Sequence changes in a nanobody designed against Sporocytophaga ferredoxin

The target is a ferredoxin from Sporocytophaga, or possibly one domain of it. The site is a largely helical surface with an adjoining loop, and the binder is a 126-residue nanobody.

Target sequence: MVNQDELIEILSACSVVCKKCAAACLMENNFEKYSICARLNLDCAGITNITGELSVRGSAVLYKQLEVCIEICRLCAEECENHPEIPLCKSCAEICYRCQRDCESYNHQHSI

Starting nanobody: QVQLVESGGGLVQAGDSLRLSCAASGRTFSLKTMAWFRQAPGKEREFVAAIRLSTGFTYYADSVRGRFTISKDNAKNTVNLRMNSLKSEDTAIYYCAAATEKLYGGIWYADGYDYWGQGTQVTVSS

Predicted starting complex, target first:
């Protein structure tokens, strides 16, 4: 069970980790290998940030936005798992899957 | 075609450590994810920890992060759960589970796992 404060906290933490992970991918001297991971992390960072803002103000579109957030967190985590050589990718996969789980739980609790 | 057998459960005191093992046999090459779930009396089965067998990436429930460690031993086809700083709320039957799919974000949910062990009791007294 996930309350609003817990949701906002994981969204914020996930956004920060995704920004760090994107930066790590871009600092590698192999852009072609890491470009997809960098882009997904930037997308996830932006989407989790706006989702947190919508949650704080009780936006009418929060539950549709949570569906998008779930999808990008899943995709970002999947891509991060392809790069075990970058330690931040392990942390990022973990937080993104936790964020996806908590968004699913919150959305389910409030759709019934 | 996969059998899972848990071992290592028992009665311990709060603050103690315990190590659970899950031995997999049969068509183990098909397994992609292994996990531990637990069920306390009167509660639903809950996720504890999981490991991606190919990469070694690990995932934990919030309640056990920092205290429990899941690991694999490829030579013995076993997955272990080291449980440190045990609390009374850790008392449960612990189940080993395995899936032939990566599960991705489904890793948290019991319904994605194809094979289950019989469970081993862990009791933490105060």
């Amino acid at each position: 069970m996930v309350n609003q404060d817990e949701l906002i906290e994981i969204l914020s933490a996930c956004s920060v980790v995704c920004k760090k992970c994107a930066a790590a991918c871009l600092m590698e001297n192999n852009f072609e290998k890491y470009s997809i991971c960098a882009r997904l992390n930037l997308d996830c960072a932006g989407i989790t940030n706006i989702t947190g803002e919508l949650s704080v103000r009780g936006s009418a579109v929060l539950y549709k936005q949570l569906e998008v957030c779930i999808e990008i967190c899943r995709l970002c985590a999947e891509e991060c798992e392809n790069h075990p050589e970058i330690p931040l990718c392990k942390s990022c996969a973990e937080i993104c899957y936790r964020c996806q789980r908590d968004c699913e739980s919150y959305n389910h609790q409030h759709s019934i | 075609q996969v059998q899972l057998v848990e071992s290592g459960g028992g009665l311990v005191q709060a603050g103690d450590s315990l190590r659970l093992s899950c031995a997999a046999s049969g068509r183990t090459f098909s397994l992609k994810t292994m996990a531990w779930f637990r069920q306390a009396p009167g509660k639903e089965r809950e996720f504890v920890a999981a490991i991606r067998l190919s990469t070694g990436f690990t995932y934990y429930a919030d309640s056990v992060r920092g205290r429990f460690t899941i690991s694999k031993d490829n030579a013995k086809n076993t997955v272990n759960l080291r449980m440190n700083s045990l609390k009374s709320e850790d008392t449960a039957i612990y189940y080993c589970a395995a899936a032939t799919e990566k599960l991705y974000g489904g890793i948290w949910y019991a319904d994605g796992y194809d094979y289950w062990g019989q469970g081993t009791q862990v009791t933490v007294s105060s």

Numbering is sequential along each chain and follows no antibody scheme. The target's site includes acidic E78, E81, E94 and E104, basic K90, R98 and R101, and uncharged C80, P84, C89, A93, Y97 and Q100. All structures and effects on binding are computed rather than measured. Each variant is built on and compared with the current lead, initially the starting nanobody.

The variant F57S, Y104Q, Y109F is predicted to destabilize the complex greatly. In the lead, CDR2 residue F57 rests against target E81, P84, K90 and A93. In CDR3, Y104 lies on target E78 and Y97, and Y109 hydrogen-bonds to target E104. The changes remove two aromatic rings and that hydrogen-bonding hydroxyl, but the variant cannot be placed reliably on the target, and their effects cannot be separated.

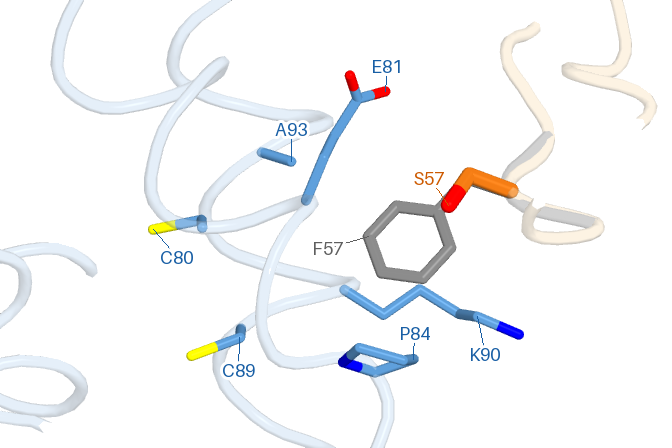
F57S overlaid on the lead's pose near target E81, P84, K90 and A93, with the old side chain gray, the new one orange and target residues blue. These views use one predicted model apiece and draw its polar contacts as dashes; the text goes by what most predictions agree on, which may be fewer bonds.

Combining R52G, Y104G and W108Y leaves predicted stability about the same, and the lead is kept. G52 gives up the salt bridge to target E81, and G104 only grazes target Y97. Y108 still lies against target Y97 and R101 but lacks the tryptophan's contact with R98 and its hydrogen bond to the Y97 backbone. Binder Y109 also loses its bond to target E104, while F57 gains contact with target C80. The lost interactions appear to be dispensable or compensated.

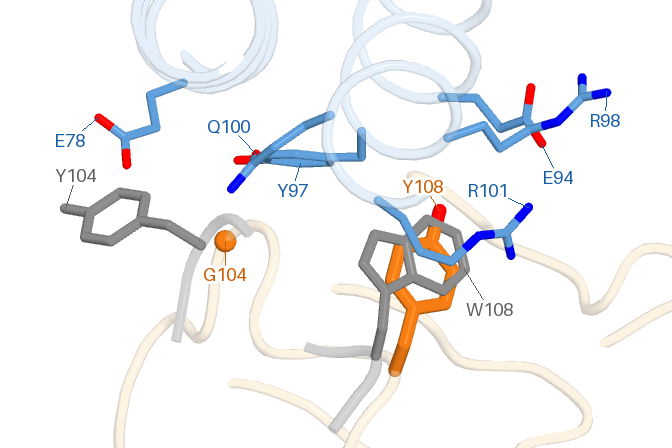
W108Y and Y104G, with target E78, Y97, R98 and R101.

A large predicted destabilization follows from F57E, Y59T and Y104R. The lead's Y59 hydrogen-bonds to target E81 and lies against E94 and Y97, a span that threonine probably cannot cover. Charged side chains replace the other two rings, and no dependable binding geometry emerges.

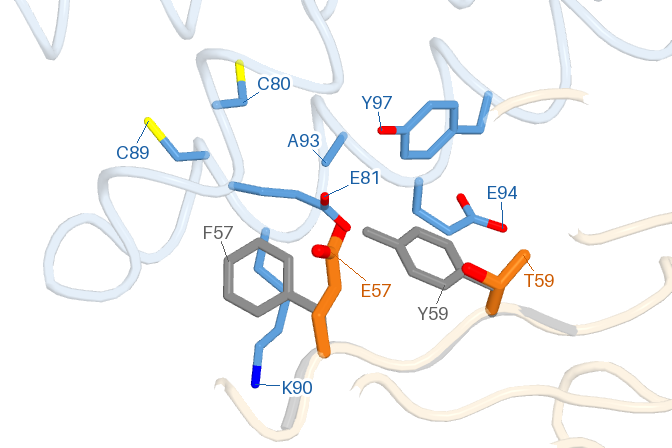
F57E and Y59T on the lead's pose, near target E81, K90, E94 and Y97.

G56N, F57G and Y104E together are also predicted to destabilize the complex strongly. Binder G56 has no stable target contact to lose, whereas G57 removes a well-packed ring and E104 could place a negative charge beside target E78. These causes are inferred, since the variant's position is uncertain.

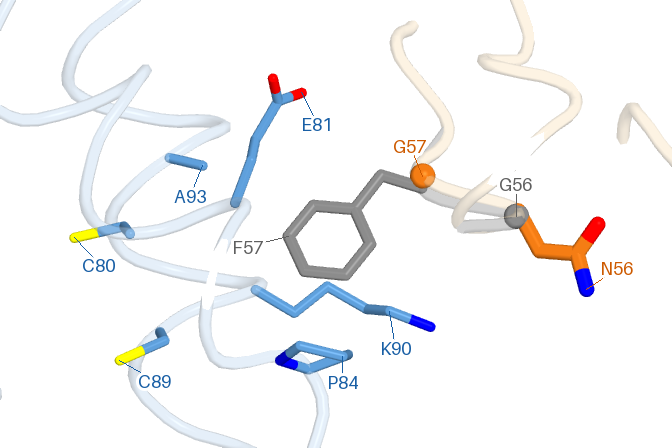
F57G and G56N on the lead's pose, near target E81, P84, K90 and A93.

F57Y alone is predicted to destabilize the complex severely. One added hydroxyl leaves the nanobody without a reliable placement. The likely explanation is that target P84, A93 and the aliphatic parts of E81 and K90 form a snug, nonpolar seat for phenylalanine, with little room for a polar tip.

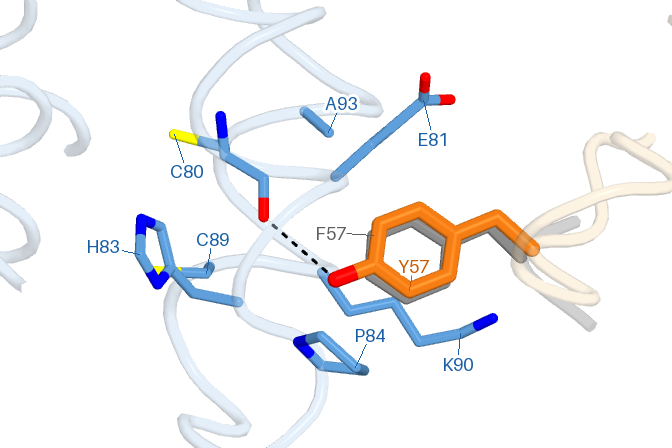
F57Y, with target C80, E81, H83, P84, C89, K90 and A93.

With R52E, G56T and Y104S, predicted stability is essentially unchanged, so the lead stands. E52 replaces the salt bridge to target E81 with a like-charge approach, but binder K102 now pairs with that glutamate. T56 hydrogen-bonds to target K90 and S104 to target E78, while binder T55 and F57 gain contact with target P84 and C80, respectively. These gains may offset the repulsion and the loss of the bond from Y109 to target E104.

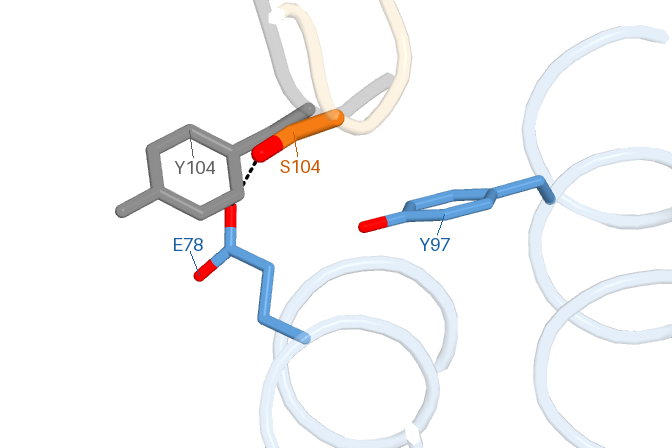
Y104S, with target E78 and Y97.

The single change I107F is predicted to stabilize the complex, and this variant becomes the current lead. The CDR3 isoleucine has no persistent target contact, whereas phenylalanine reaches target Y97, whose broad ring suits an aromatic partner. Binder T55 also settles against target P84, and Y59 against target A93. The hydrogen bonds from binder W108 and Y109 are lost, suggesting that the added packing outweighs them.

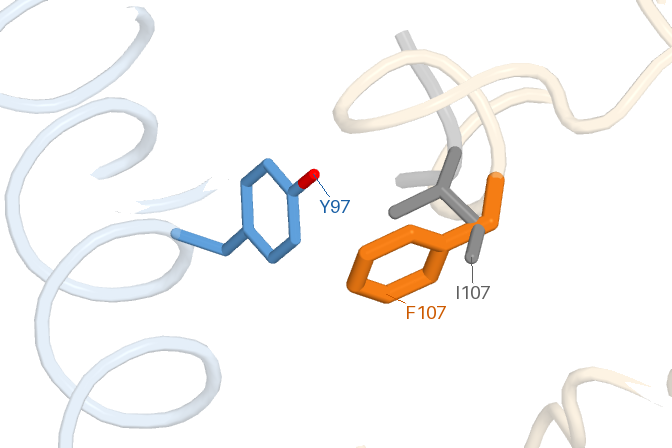
I107F, with target Y97.

Introducing R52D, F57L and G105N is predicted to destabilize the complex greatly. In the current lead, R52 pairs with target E81, F57 now also touches target C89, and G105 brushes target Y97 and Q100. The variant has no trustworthy pose. Aspartate could repel target E81, but the earlier variant with R52E tolerates that charge, so a poor fit of leucine or crowding by asparagine seems more likely.

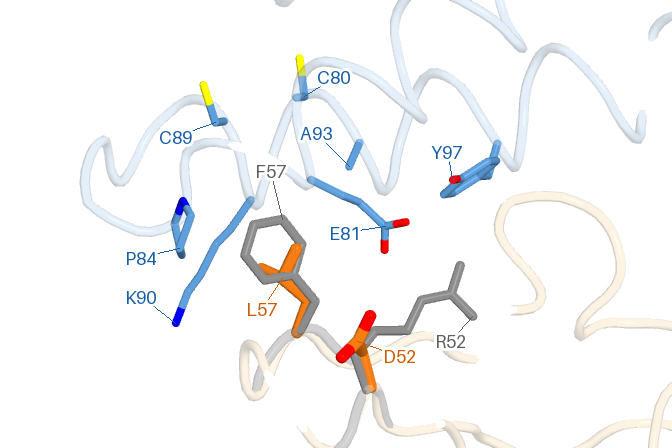
F57L and R52D on the lead's pose, near target E81, P84, C89 and Y97.

R52N, F57Q and Y104L likewise bring a large predicted destabilization. They remove the charge that pairs with target E81, put a polar amide in the seat by target P84, and replace the ring lying on target E78. The new contacts cannot be determined, but F57Q is the main suspect because binder positions 52 and 104 accept other changes.

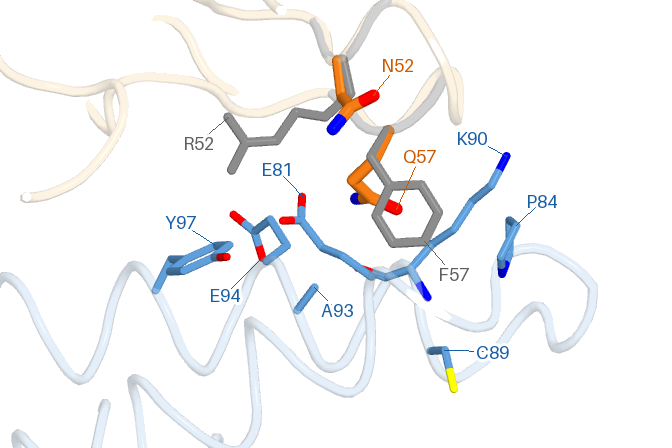
F57Q and R52N on the lead's pose, near target E81, P84, K90 and A93.

The combination K102L, W108R, Y109L is predicted to destabilize the complex sharply. The lead's K102 lies against target E81, W108 covers target Y97, R98 and R101, and Y109 lightly touches target R101 and E104. An arginine at 108 would face the target's arginines, making repulsion plausible, although no reliable structure is available to confirm it.

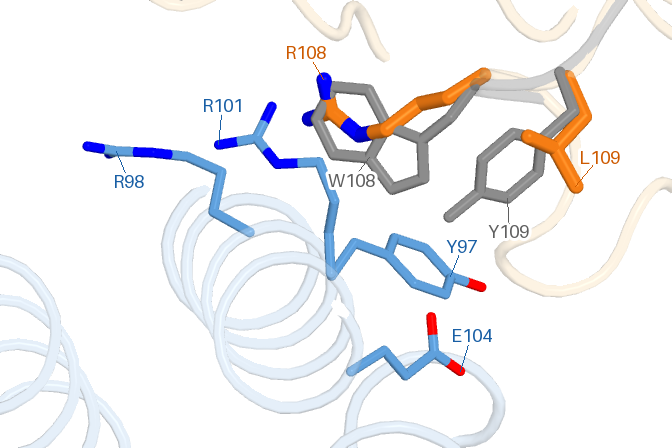
W108R and Y109L on the lead's pose, near target Y97, R98, R101 and E104.

For T58S, Y59D and F107W, the prediction is a much less stable complex. S58, like the threonine, only skims target E94. D59 loses the hydrogen bond to target E81 and close packing with A93, E94 and Y97, and W107 fails to hold contact with target Y97. The nanobody shifts: T55 and F57 leave target P84, and new hydrogen bonds join T55 to target E81 and R52 to target Y97. A short acidic side chain probably suits the space between the target's glutamates poorly, though the bulkier W107 may contribute.

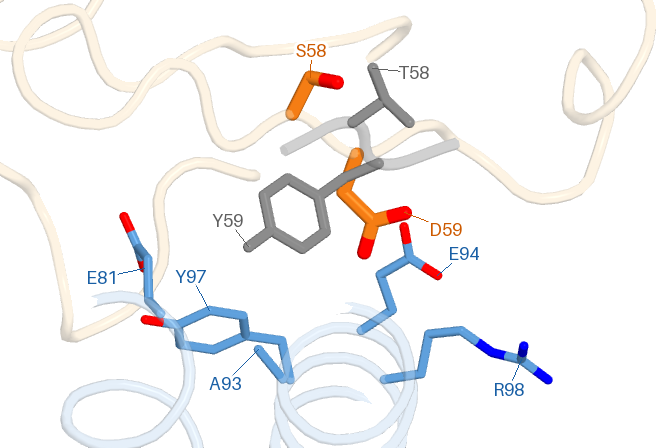
Y59D and T58S, with target E81, A93, E94, Y97 and R98.

R52F, T55G and F57Y are predicted to destabilize the complex heavily. The changes remove the side chains that pair with target E81 and touch target P84 from positions 52 and 55, and the binding mode becomes uncertain. Because F57Y has a similar effect alone, this says little about the other two changes.

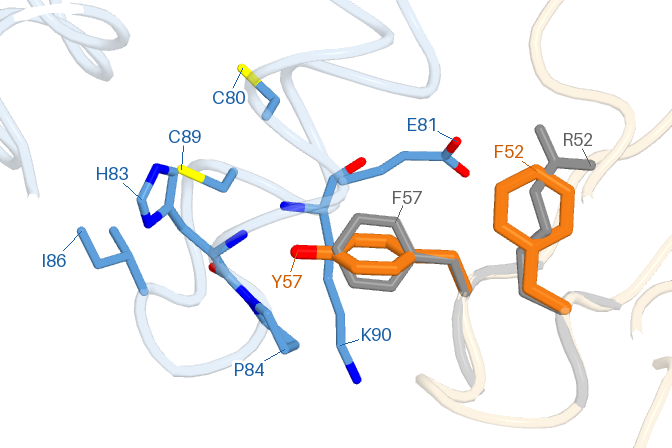
F57Y and R52F on the lead's pose, near target E81, H83, P84 and K90.

A variant carrying F57E, K102Y and Y104V is predicted to destabilize the complex greatly as well. In the lead, F57 and K102 both touch target E81, and Y104 touches target E78. The new arrangement is unresolved, but a carboxylate at 57 would probably be costly in a nonpolar seat bordered by a glutamate.

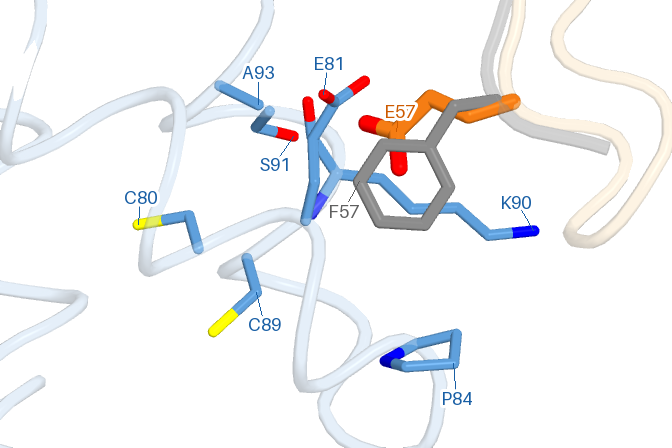
F57E on the lead's pose, near target E81, P84, C89, K90 and A93.

Together, T55G, L103P and Y104G are predicted to stabilize the complex, and all three pass into the current lead. G55 retains only light contact with target P84 and K90, and G104 with target E78 and Y97. Position 103 makes no lasting target contact before or after. Binder W108 regains its hydrogen bond to the target Y97 backbone, framework D62 is no longer close to the like-charged target D102, and F57 loses contact with target C89. Proline and glycine may let CDR3 adopt a better-fitting shape, but no single change can be credited.

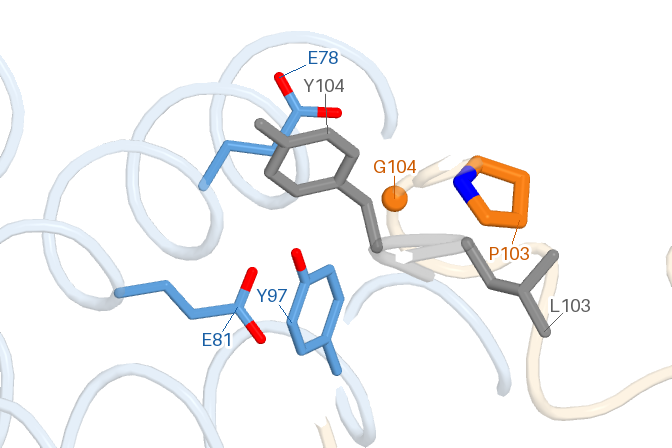
Y104G and L103P, with target E78, E81 and Y97.

Adding S54K, G106S and Y113W is predicted to stabilize the complex further, making this variant the current lead. None of these positions contacts the target steadily in either form. The backbone of binder G105 recovers a hydrogen bond to target Q100, perhaps through an adjustment of the loop, but direct contacts do not otherwise explain the gain.

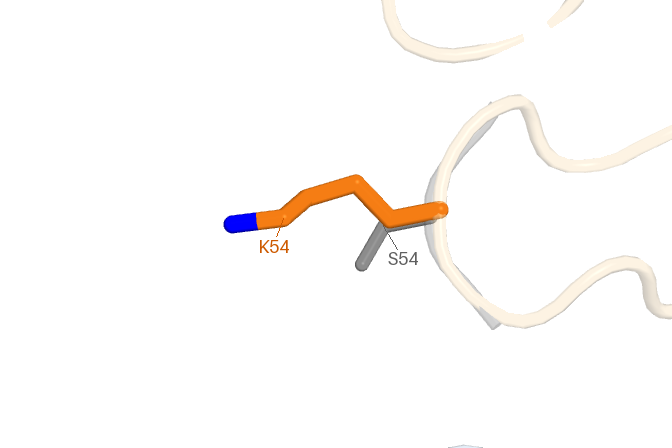
S54K, with no target residue near enough to be drawn.

E101S, W108F and W113F are predicted to destabilize the complex and are not retained. Binder positions 101 and 113 remain without steady target contact. F108 keeps the packing against target Y97, R98 and R101 but lacks the indole NH that can bond to the Y97 backbone. That loss may contribute, although earlier variants lose the same bond without a net penalty.

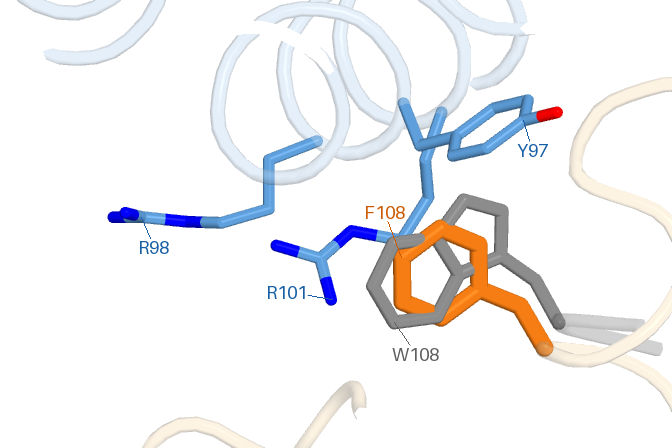
W108F, with target Y97, R98 and R101.

The changes F57Y, F107L and Y109T produce a large predicted destabilization. In the lead, F57 sits among target C80, E81, P84, K90 and A93, F107 lies on target Y97, and Y109 again hydrogen-bonds to target E104. The variant has no well-defined pose, and F57Y alone could account for that.

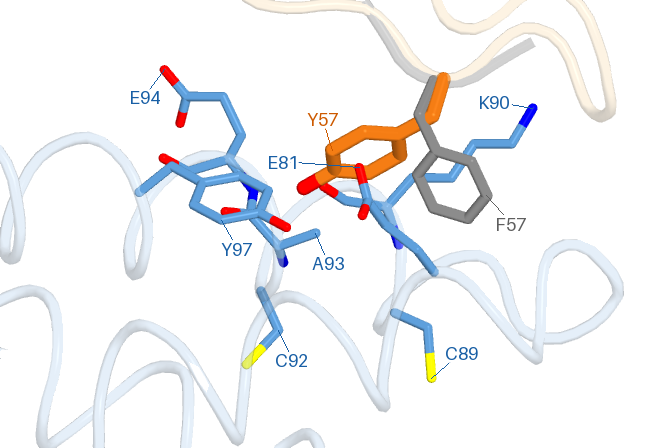
F57Y on the lead's pose, near target E81, C89, K90 and A93.

The best design overall carries S54K, T55G, L103P, Y104G, G106S, I107F and Y113W. It is predicted to form a far more stable complex than the starting nanobody, and its interface is modelled with confidence.

Final nanobody: QVQLVESGGGLVQAGDSLRLSCAASGRTFSLKTMAWFRQAPGKEREFVAAIRLKGGFTYYADSVRGRFTISKDNAKNTVNLRMNSLKSEDTAIYYCAAATEKPGGSFWYADGWDYWGQGTQVTVSS

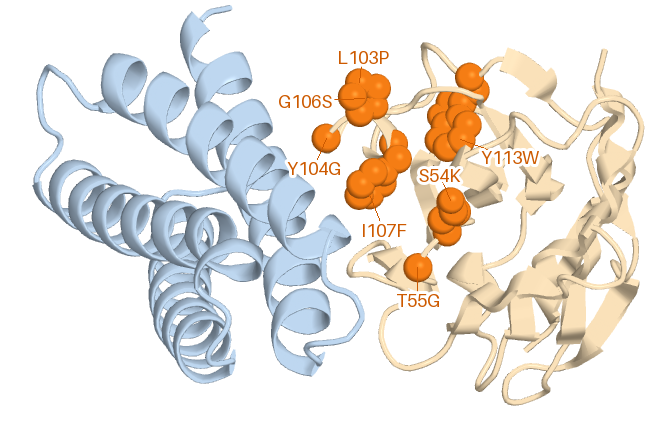
The whole final complex, with the target pale blue, the binder pale orange and side chains that differ from the start as orange spheres.

The predictions favor an aromatic core on the binder: phenylalanine at 57 against target C80, E81, P84, K90 and A93, and Y59, F107 and W108 around target Y97, with Y59 also hydrogen-bonding to target E81. Single changes support the phenylalanines at 57 and 107, while the evidence for Y59 and W108 comes from combined changes. Complementary charges surround this core. Binder R52 pairs with target E81 but appears replaceable. Framework D62 pairs with target R98 and R101, and framework R65 with target E94, though neither is tested by a change.

In CDR3, the favored design has proline at 103 and glycines at 104 and 105, whose backbones hydrogen-bond to target E78 and Q100, respectively. The bond from binder Y109 to target E104 seems optional. The predictions argue most clearly against replacing F57, even with tyrosine, and more tentatively against short polar or acidic residues at 59 and a positive charge at 108.